A methionine, set among isoleucines and leucines on a helical stretch of the target, formed the center of a largely hydrophobic binding site. The target was a DapH/DapD/GlmU-related protein from Parabacteroides, possibly a single domain of it, and the binder was a 91-residue minibinder. All structures and changes in binding described here were computed, not measured in the laboratory.

Target sequence: MFFYSIGENIKNIIALMYTKLIWKNARLVRLPFYARNQRNIIMSKGFTCGYNCRLSAGSDIVGGKIVFGKNFTMGDNCQLEGQGGLTIGDDVLLASRVFIGTTSHGKYVGERQDSPTTKPNERKIYYQSVEIGNNCWIGNGVVILSGVTIGNGCIVGANSVITKNIPDECMVVGVPARIIKKYSKDTGRWELYMP

Starting binder sequence: DDFEDLKFLKNLSLKLKKLIFNAFQSALSIFEGIDFSSLVDAYASIESKEEKKKYYTALKNSKNPIIRRFFRFAGKYFPEFFGDFGGDFLD

Co-folded model of the target and the binder:
Amino acid sequence: MFFYSIGENIKNIIALMYTKLIWKNARLVRLPFYARNQRNIIMSKGFTCGYNCRLSAGSDIVGGKIVFGKNFTMGDNCQLEGQGGLTIGDDVLLASRVFIGTTSHGKYVGERQDSPTTKPNERKIYYQSVEIGNNCWIGNGVVILSGVTIGNGCIVGANSVITKNIPDECMVVGVPARIIKKYSKDTGRWELYMP
Amino acid sequence: DDFEDLKFLKNLSLKLKKLIFNAFQSALSIFEGIDFSSLVDAYASIESKEEKKKYYTALKNSKNPIIRRFFRFAGKYFPEFFGDFGGDFLD
């Protein structure tokens, strides 16, 4: 901790005061911070986030909660849309500019699909939960789409788009993301994944 | 004490405390929708010790948990602005 401006030091003090006043269990919530349906956002000990983050839990009608495990950290400018339910385990690191969605407009697979001539805002909203296990590192600019489960001990490369479930102890990258490595307990190494 | 991590505030100069307190109540008002600066100004404008004590007591025991926590916190760590808790003493 070296030479911060006077303005930055004051902002950090204000953020700490805000955190201790408003958020039970959180370590440091930096401002600005935006929360919708705040009572459905459950923080655990060690919660830390950067600037300009947005968390939106479900209303009393929709009911989705955002639940964070212990020692959760995220960077700046993250947007977590948990109206469909979002559960994140212990010791997870989200980098900056991470987006997690739990809603979608319309249906575009299966028997009944929405026509492109309908107005997107008038299509049915679908809610599908997202789950992230323990000990995950989610890189800068990652997008996680609704209905995805990410297992324990996963690494998600920067700017990846996660459209499918990821098993435990996988490293994934790309748009859409693909597994490039799996951790082998037998060798103690991250081994190249050969599908 | 819920605010143990903030004990360093007691050691700040009065000038710096005033700056931080004013900035904090402004920021909190923006994010929580409660006009804390008006509540603090109303306290400061009361000349009667007895009425100041009644007013401060109502705030620190408010049914609104954010108002209640704010004024209990402010009385403890910024007593220079609330030292007149009906007893004319700094806490």
């Amino acid at each position: 901790m070296f030479f911060y401006s006077i303005g930055e030091n004051i902002k950090n003090i204000i953020a700490l005061m805000y955190t201790k006043l408003i958020w039970k269990n959180a370590r440091l919530v930096r401002l600005p911070f935006y929360a919708r349906n705040q009572r459905n956002i459950i923080m655990s000990k060690g919660f830390t986030c950067g600037y300009n983050c947005r968390l939106s839990a479900g209303s009393d009608i929709v009911g989705g909660k955002i639940v964070f495990g212990k020692n959760f950290t995220m960077g700046d400018n993250c947007q977590l849309e948990g109206q469909g339910g979002l559960t994140i385990g212990d010791d997870v690191l989200l980098a900056s500019r991470v987006f997690i969605g739990t809603t979608s407009h319309g249906k575009y697979v299966g028997e009944r699909q929405d026509s492109p001539t309908t107005k997107p805002n008038e299509r049915k909203i679908y809610y599908q939960s997202v789950e992230i296990g323990n000990n995950c590192w989610i890189g800068n600019g990652v997008v996680i789409l609704s209905g995805v489960t990410i297992g324990n001990g996963c690494i998600v490369g920067a700017n990846s788009v996660i459209t499918k479930n990821i098993p435990d102890e996988c490293m994934v990258v790309g748009v859409p993301a693909r597994i490039i490595k799996k951790y082998s307990k037998d060798t103690g190494r991250w081994e190249l994944y050969m599908p | 004490d819920d605010f143990e991590d903030l004990k360093f505030l007691k050691n700040l100069s009065l000038k710096l405390k005033k700056l931080i307190f004013n900035a904090f109540q402004s920021a909190l008002s923006i994010f929580e929708g409660i006009d804390f600066s008006s509540l603090v100004d109303a306290y400061a404008s009361i000349e009667s010790k007895e009425e100041k004590k009644k007013y401060y007591t109502a705030l620190k025991n408010s049914k609104n948990p954010i108002i209640r926590r704010f004024f209990r916190f402010a009385g403890k760590y910024f007593p220079e602005f609330f030292g007149d808790f009906g007893g004319d003493f700094l806490d």

In the starting model, target Met17 was surrounded by binder Leu6, Leu9, Ile20, Phe24, Phe73 and Phe78. The binder's second helix ran along the site from target Ile10 to Ile22 and reached the loop at target Leu31. Its fifth helix covered target Leu21, and its N-terminal loop met target Lys20, which formed a salt bridge with binder Asp5. Each round altered the best design so far, termed the template, and was judged against it. Substitutions always refer to the binder.

Round 1 introduced Leu9Phe, and predicted recognition of the target was poorer than in the template. Leu9, in the first helix, had rested against target Met17, whereas the variant could not be placed on the target with confidence. A rigid aromatic ring may have been too bulky for the crowded surroundings of the methionine. Leu9 was retained.

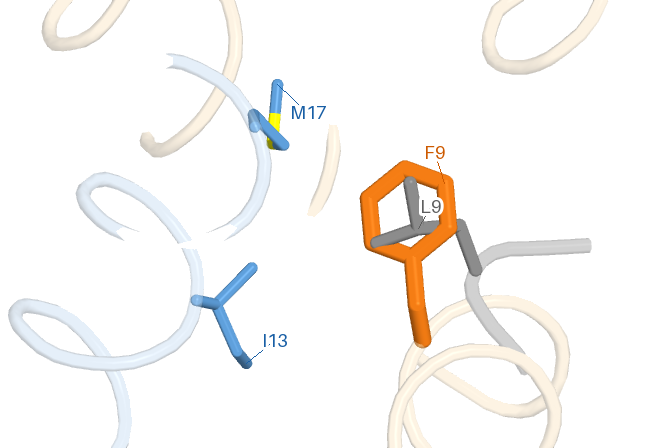
Leu9Phe is shown with target Ile13 and Met17, with the old side chain in gray, the new one in orange and target residues in blue. In every panel, a dashed line is a polar contact in that particular model; the discussion ignores those that don't recur across predictions.

In round 2, Phe8Tyr/Phe73Gln was predicted to disfavor complex formation. Phe8 in the first helix had contacted target Ile13, and Phe73 in the fifth had contacted target Met17. No reliable binding mode emerged for the variant. Both substitutions brought polar groups to hydrophobic contacts, a plausible cost, but their effects could not be separated. Neither was kept.

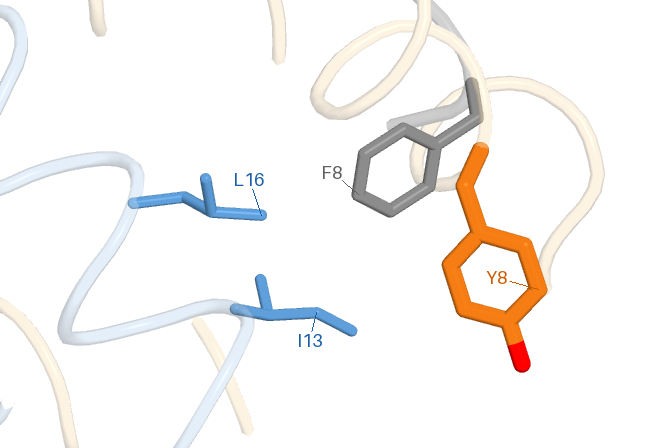
The Phe8Tyr substitution is shown with target Ile13 and Leu16.

Round 3 examined Phe31Ile, and the computed verdict was an improved binder. Phe31, in the second helix, had lain against target Leu31 and Pro32. Isoleucine kept the leucine contact and exchanged the proline for target Tyr18. Elsewhere, binder Phe73 gained target Leu21, while binder Ala23 and Leu28 loosened from target Ile14 and Leu21, respectively. The smaller, branched side chain may have fitted better between the target's helix and loop. This variant became the template.

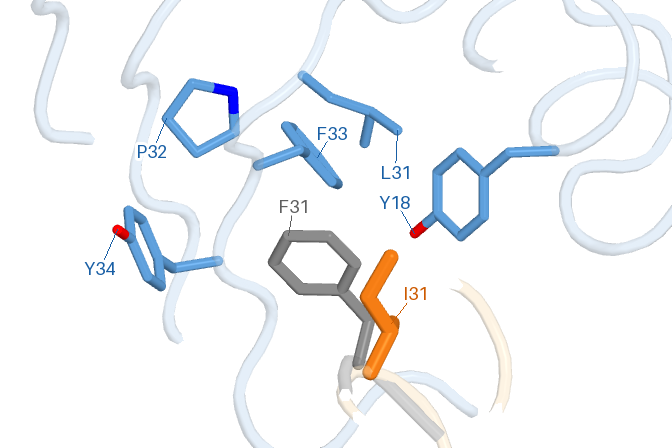
Phe31Ile is shown with target Tyr18, Leu31, Pro32, Phe33 and Tyr34.

With Ala23Leu in place in round 4, the modelled binder appeared to outbind the template. Ala23, also in the second helix, had only grazed target Ile14, and leucine made similarly light contact with both Ile10 and Ile14. A longer aliphatic side chain suited these isoleucines chemically, although such marginal contacts explained the gain only in part. Leu23 was carried forward.

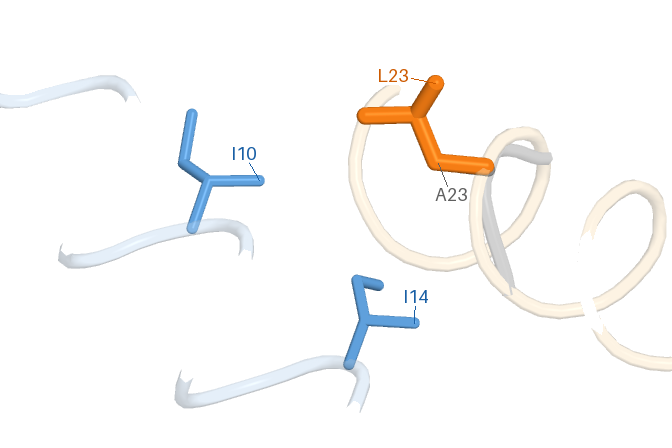
Ala23Leu is shown with target Ile10 and Ile14.

According to the structural model, Arg69Leu in round 5 greatly decreased binding to the target. From the fifth helix, Arg69 had lain against target Leu21 and donated hydrogen bonds to the backbone of target Lys20 and Leu21. The variant had no dependable placement on the target. Leucine offers hydrophobic surface but no side-chain donor, so the loss of those bonds was a likely cause. Arg69 was retained.

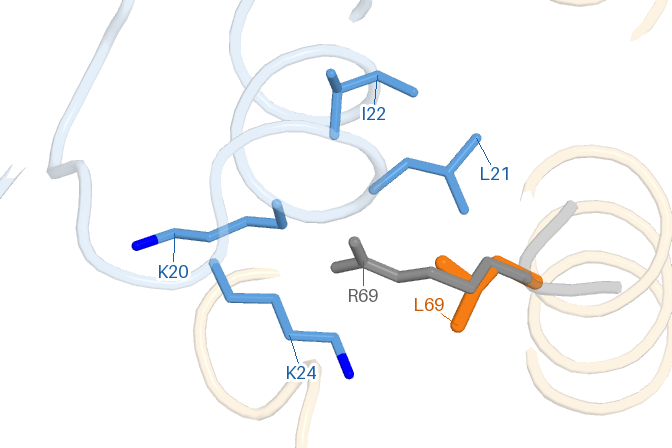
Arg69Leu is shown with target Lys20, Leu21, Ile22 and Lys24.

Round 6 introduced Phe73Trp, and predicted recognition was far poorer than in the template. Phe73 had bridged target Met17 and Leu21, but with tryptophan the arrangement of the complex became uncertain. Because aromatic character was preserved, the larger size or different shape of the indole ring was the probable difficulty. The substitution was discarded.

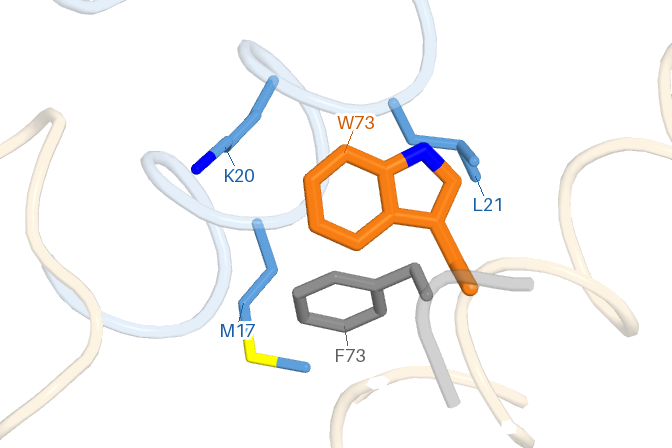
Phe73Trp is shown with target Met17, Lys20 and Leu21.

In round 7, Arg69Gln was predicted to disfavor complex formation. Glutamine still touched target Leu21 but made neither of the backbone hydrogen bonds. The penalty was smaller than with leucine, yet polarity alone did not replace arginine. Together, the two variants suggested that the position needed the reach and donor groups of the guanidinium side chain. The template was unchanged.

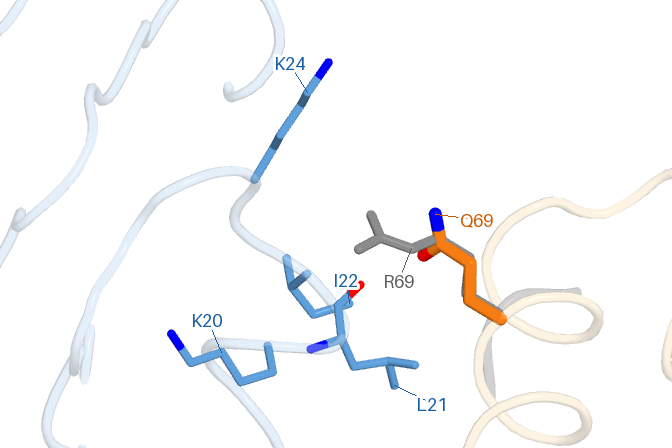
Arg69Gln is shown with target Lys20, Leu21, Ile22 and Lys24.

Round 8 examined Phe24Leu/Phe73Leu, and the computed verdict was an impaired binder. Phe24, in the second helix, had spanned target Ile14, Met17, Tyr18 and Leu21, and leucine failed to reach Tyr18. At position 73, leucine kept target Leu21 but lost Met17. Binder Leu28 and Phe70 also parted from target Ile22 and Leu21, respectively, although binder Phe8 gained target Leu16. The smaller side chains probably left the core underfilled, but the loss could not be assigned to either alone. Both phenylalanines were retained.

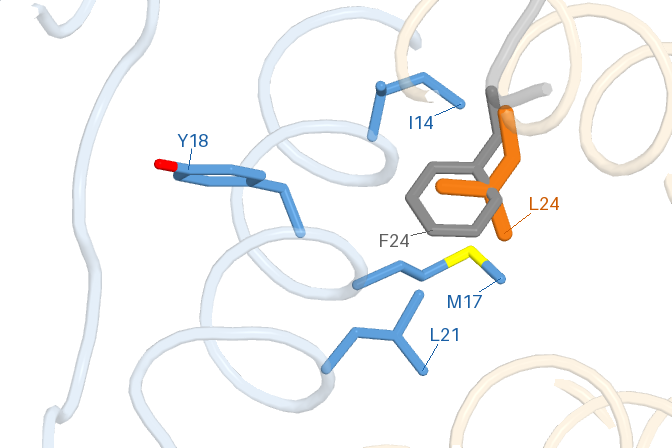
The Phe24Leu substitution is shown with target Ile14, Met17, Tyr18 and Leu21.

With Phe8Met/Leu23His in place in round 9, the modelled binder appeared to underperform the template. Methionine preserved the contact of Phe8 with target Ile13, while histidine brushed target Ile14 and no longer reached Ile10. Binder Asp5 and Leu6 also lost their packing against target Lys20. A polar imidazole may have suited the isoleucines poorly, or the flexible methionine may have supported the N-terminal loop less well. The pair was dropped without either explanation being isolated.

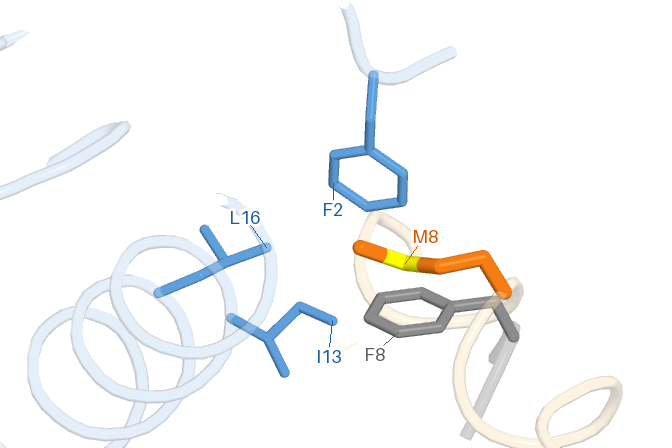
The Phe8Met substitution is shown with target Phe2, Ile13 and Leu16.

According to the structural model, Glu32Phe in round 10 sharply decreased binding to the target. Glu32, in the second helix, had leaned on target Ile22, and the variant yielded no trustworthy complex. A hydrophobic neighbor was thus no guarantee that a hydrophobic replacement would help. The ring may have been too bulky, or the charge may have mattered, but the contacts did not settle the question. Glu32 was retained.

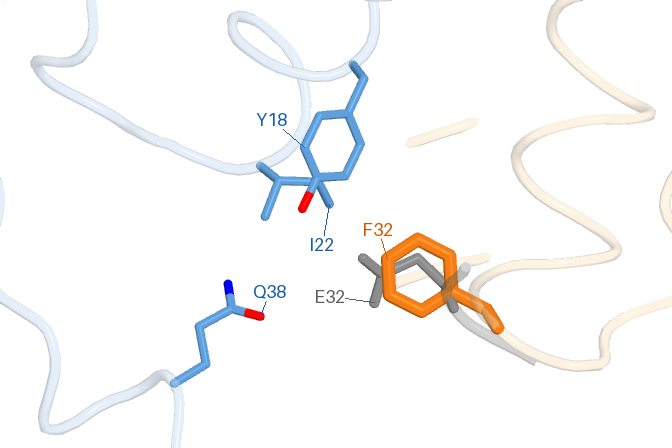
Glu32Phe is shown with target Tyr18, Ile22 and Gln38.

Round 11 introduced Ser26Lys/Ala27Val, and predicted recognition was improved over the template. Both positions lay in the second helix. Neither serine nor lysine at position 26 made lasting contact with the target, whereas valine turned the glancing contact of Ala27 with target Ile14 into firm packing. Filling this small hydrophobic gap was a plausible explanation, although a contribution from the lysine could not be excluded. Both substitutions entered the template.

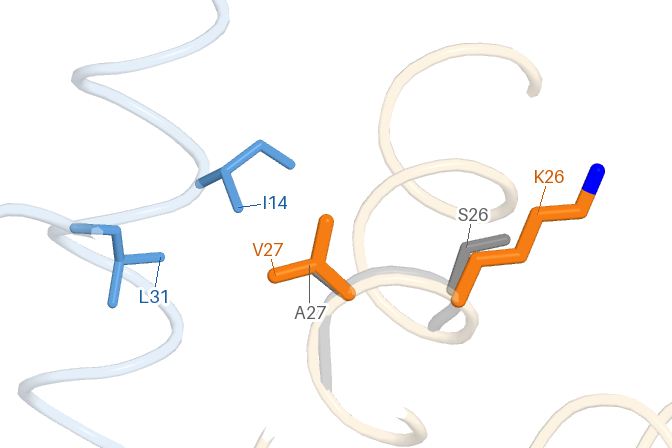
Ala27Val and Ser26Lys are shown with target Ile14 and Leu31.

In round 12, Leu16Asp was predicted to leave complex formation essentially unaffected. This position in the binder's second helix had no stable target contact with either side chain, which probably explained why so marked a change in chemistry was tolerated. The template kept Leu16.

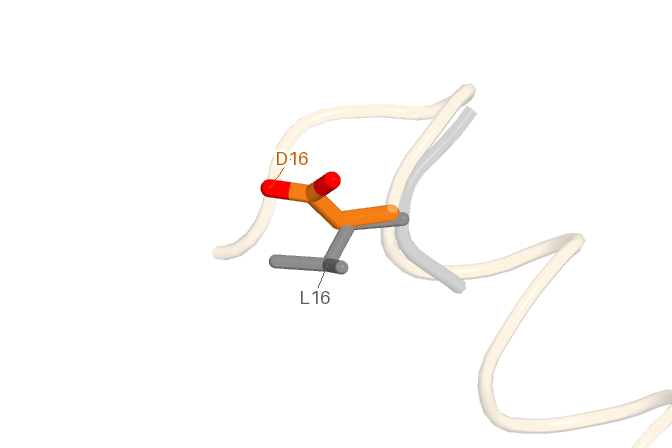
Leu16Asp is shown with no target residue close enough to be drawn.

Round 13 examined Ile30Lys, and the computed verdict was an improved binder. Neither side chain at this second-helix position engaged the target consistently, so the contacts did not account for the gain. Lysine favors helices more than isoleucine does and tolerates solvent better, which may have helped indirectly. Lys30 was carried forward.

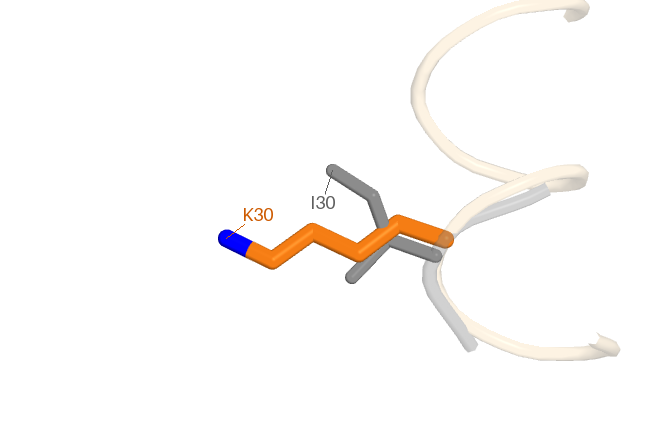
Ile30Lys is shown with no target residue close enough to be drawn.

With Phe24Val in place in round 14, the modelled binder appeared to fall far short of the template. Valine kept target Met17 but lost Ile14, Tyr18 and Leu21, and binder Leu28 and Phe70 also separated from target Leu21. The short side chain evidently could not cover the surface spanned by the ring, and neighboring contacts seemed to depend on that fit. Phe24 was retained.

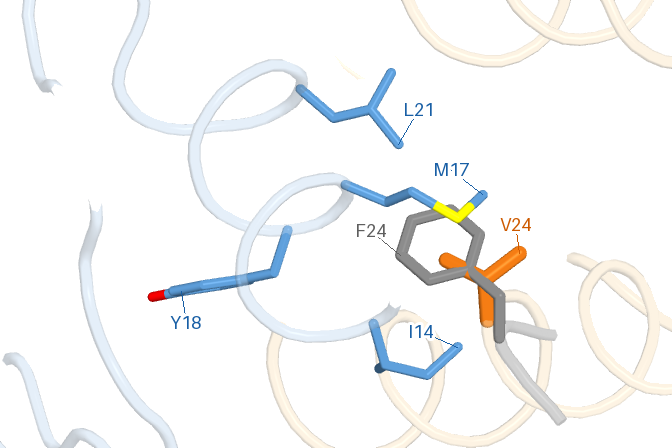
Phe24Val is shown with target Ile14, Met17, Tyr18 and Leu21.

According to the structural model, Phe24His in round 15 greatly decreased binding to the target. Histidine reached target Met17 and Leu21 but not Ile14 or Tyr18, and binder Leu28, Arg69 and Phe70 all lost their packing against target Leu21. A smaller, polar ring was therefore no substitute. Taken with the valine and leucine variants, this suggested that both the size and the hydrophobicity of phenylalanine mattered. The substitution was discarded.

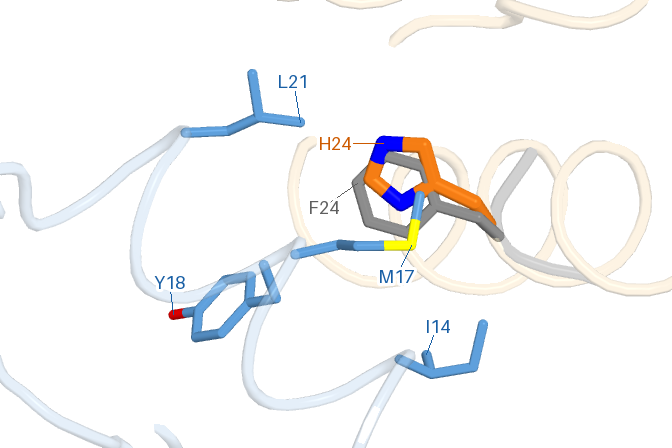
Phe24His is shown with target Ile14, Met17, Tyr18 and Leu21.

The best design overall was the template established in round 13, which carried Ala23Leu/Ser26Lys/Ala27Val/Ile30Lys/Phe31Ile, all in the second helix. It was predicted to bind far better than the starting design, and its interface was modelled with confidence.

Final binder sequence: DDFEDLKFLKNLSLKLKKLIFNLFQKVLSKIEGIDFSSLVDAYASIESKEEKKKYYTALKNSKNPIIRRFFRFAGKYFPEFFGDFGGDFLD

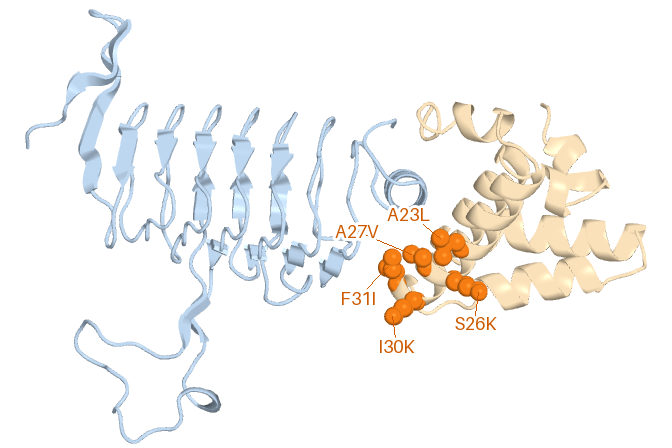
The whole final complex is shown with the target in pale blue, the binder in pale orange and the side chains that differ from the start as orange spheres.

The predictions favored a closely fitted hydrophobic core over target Met17 and Leu21, with phenylalanine at binder positions 24 and 73 and leucine at position 9. They also favored arginine at position 69, which in the final model hydrogen-bonded to the backbone of target Leu21. Along the second helix, aliphatic side chains were preferred: Leu23 and Val27 against target Ile14, the latter tested only alongside Lys26, and Ile31 against target Tyr18 and Leu31. Away from the interface, position 30 preferred lysine to isoleucine, and position 16 tolerated a charge. The salt bridge from binder Asp5 to target Lys20 persisted but was never tested directly. The changes to avoid, as predicted, were bulkier rings at positions 9, 32 and 73, smaller or polar residues at position 24, and replacements for Arg69 that could not bond to the target backbone.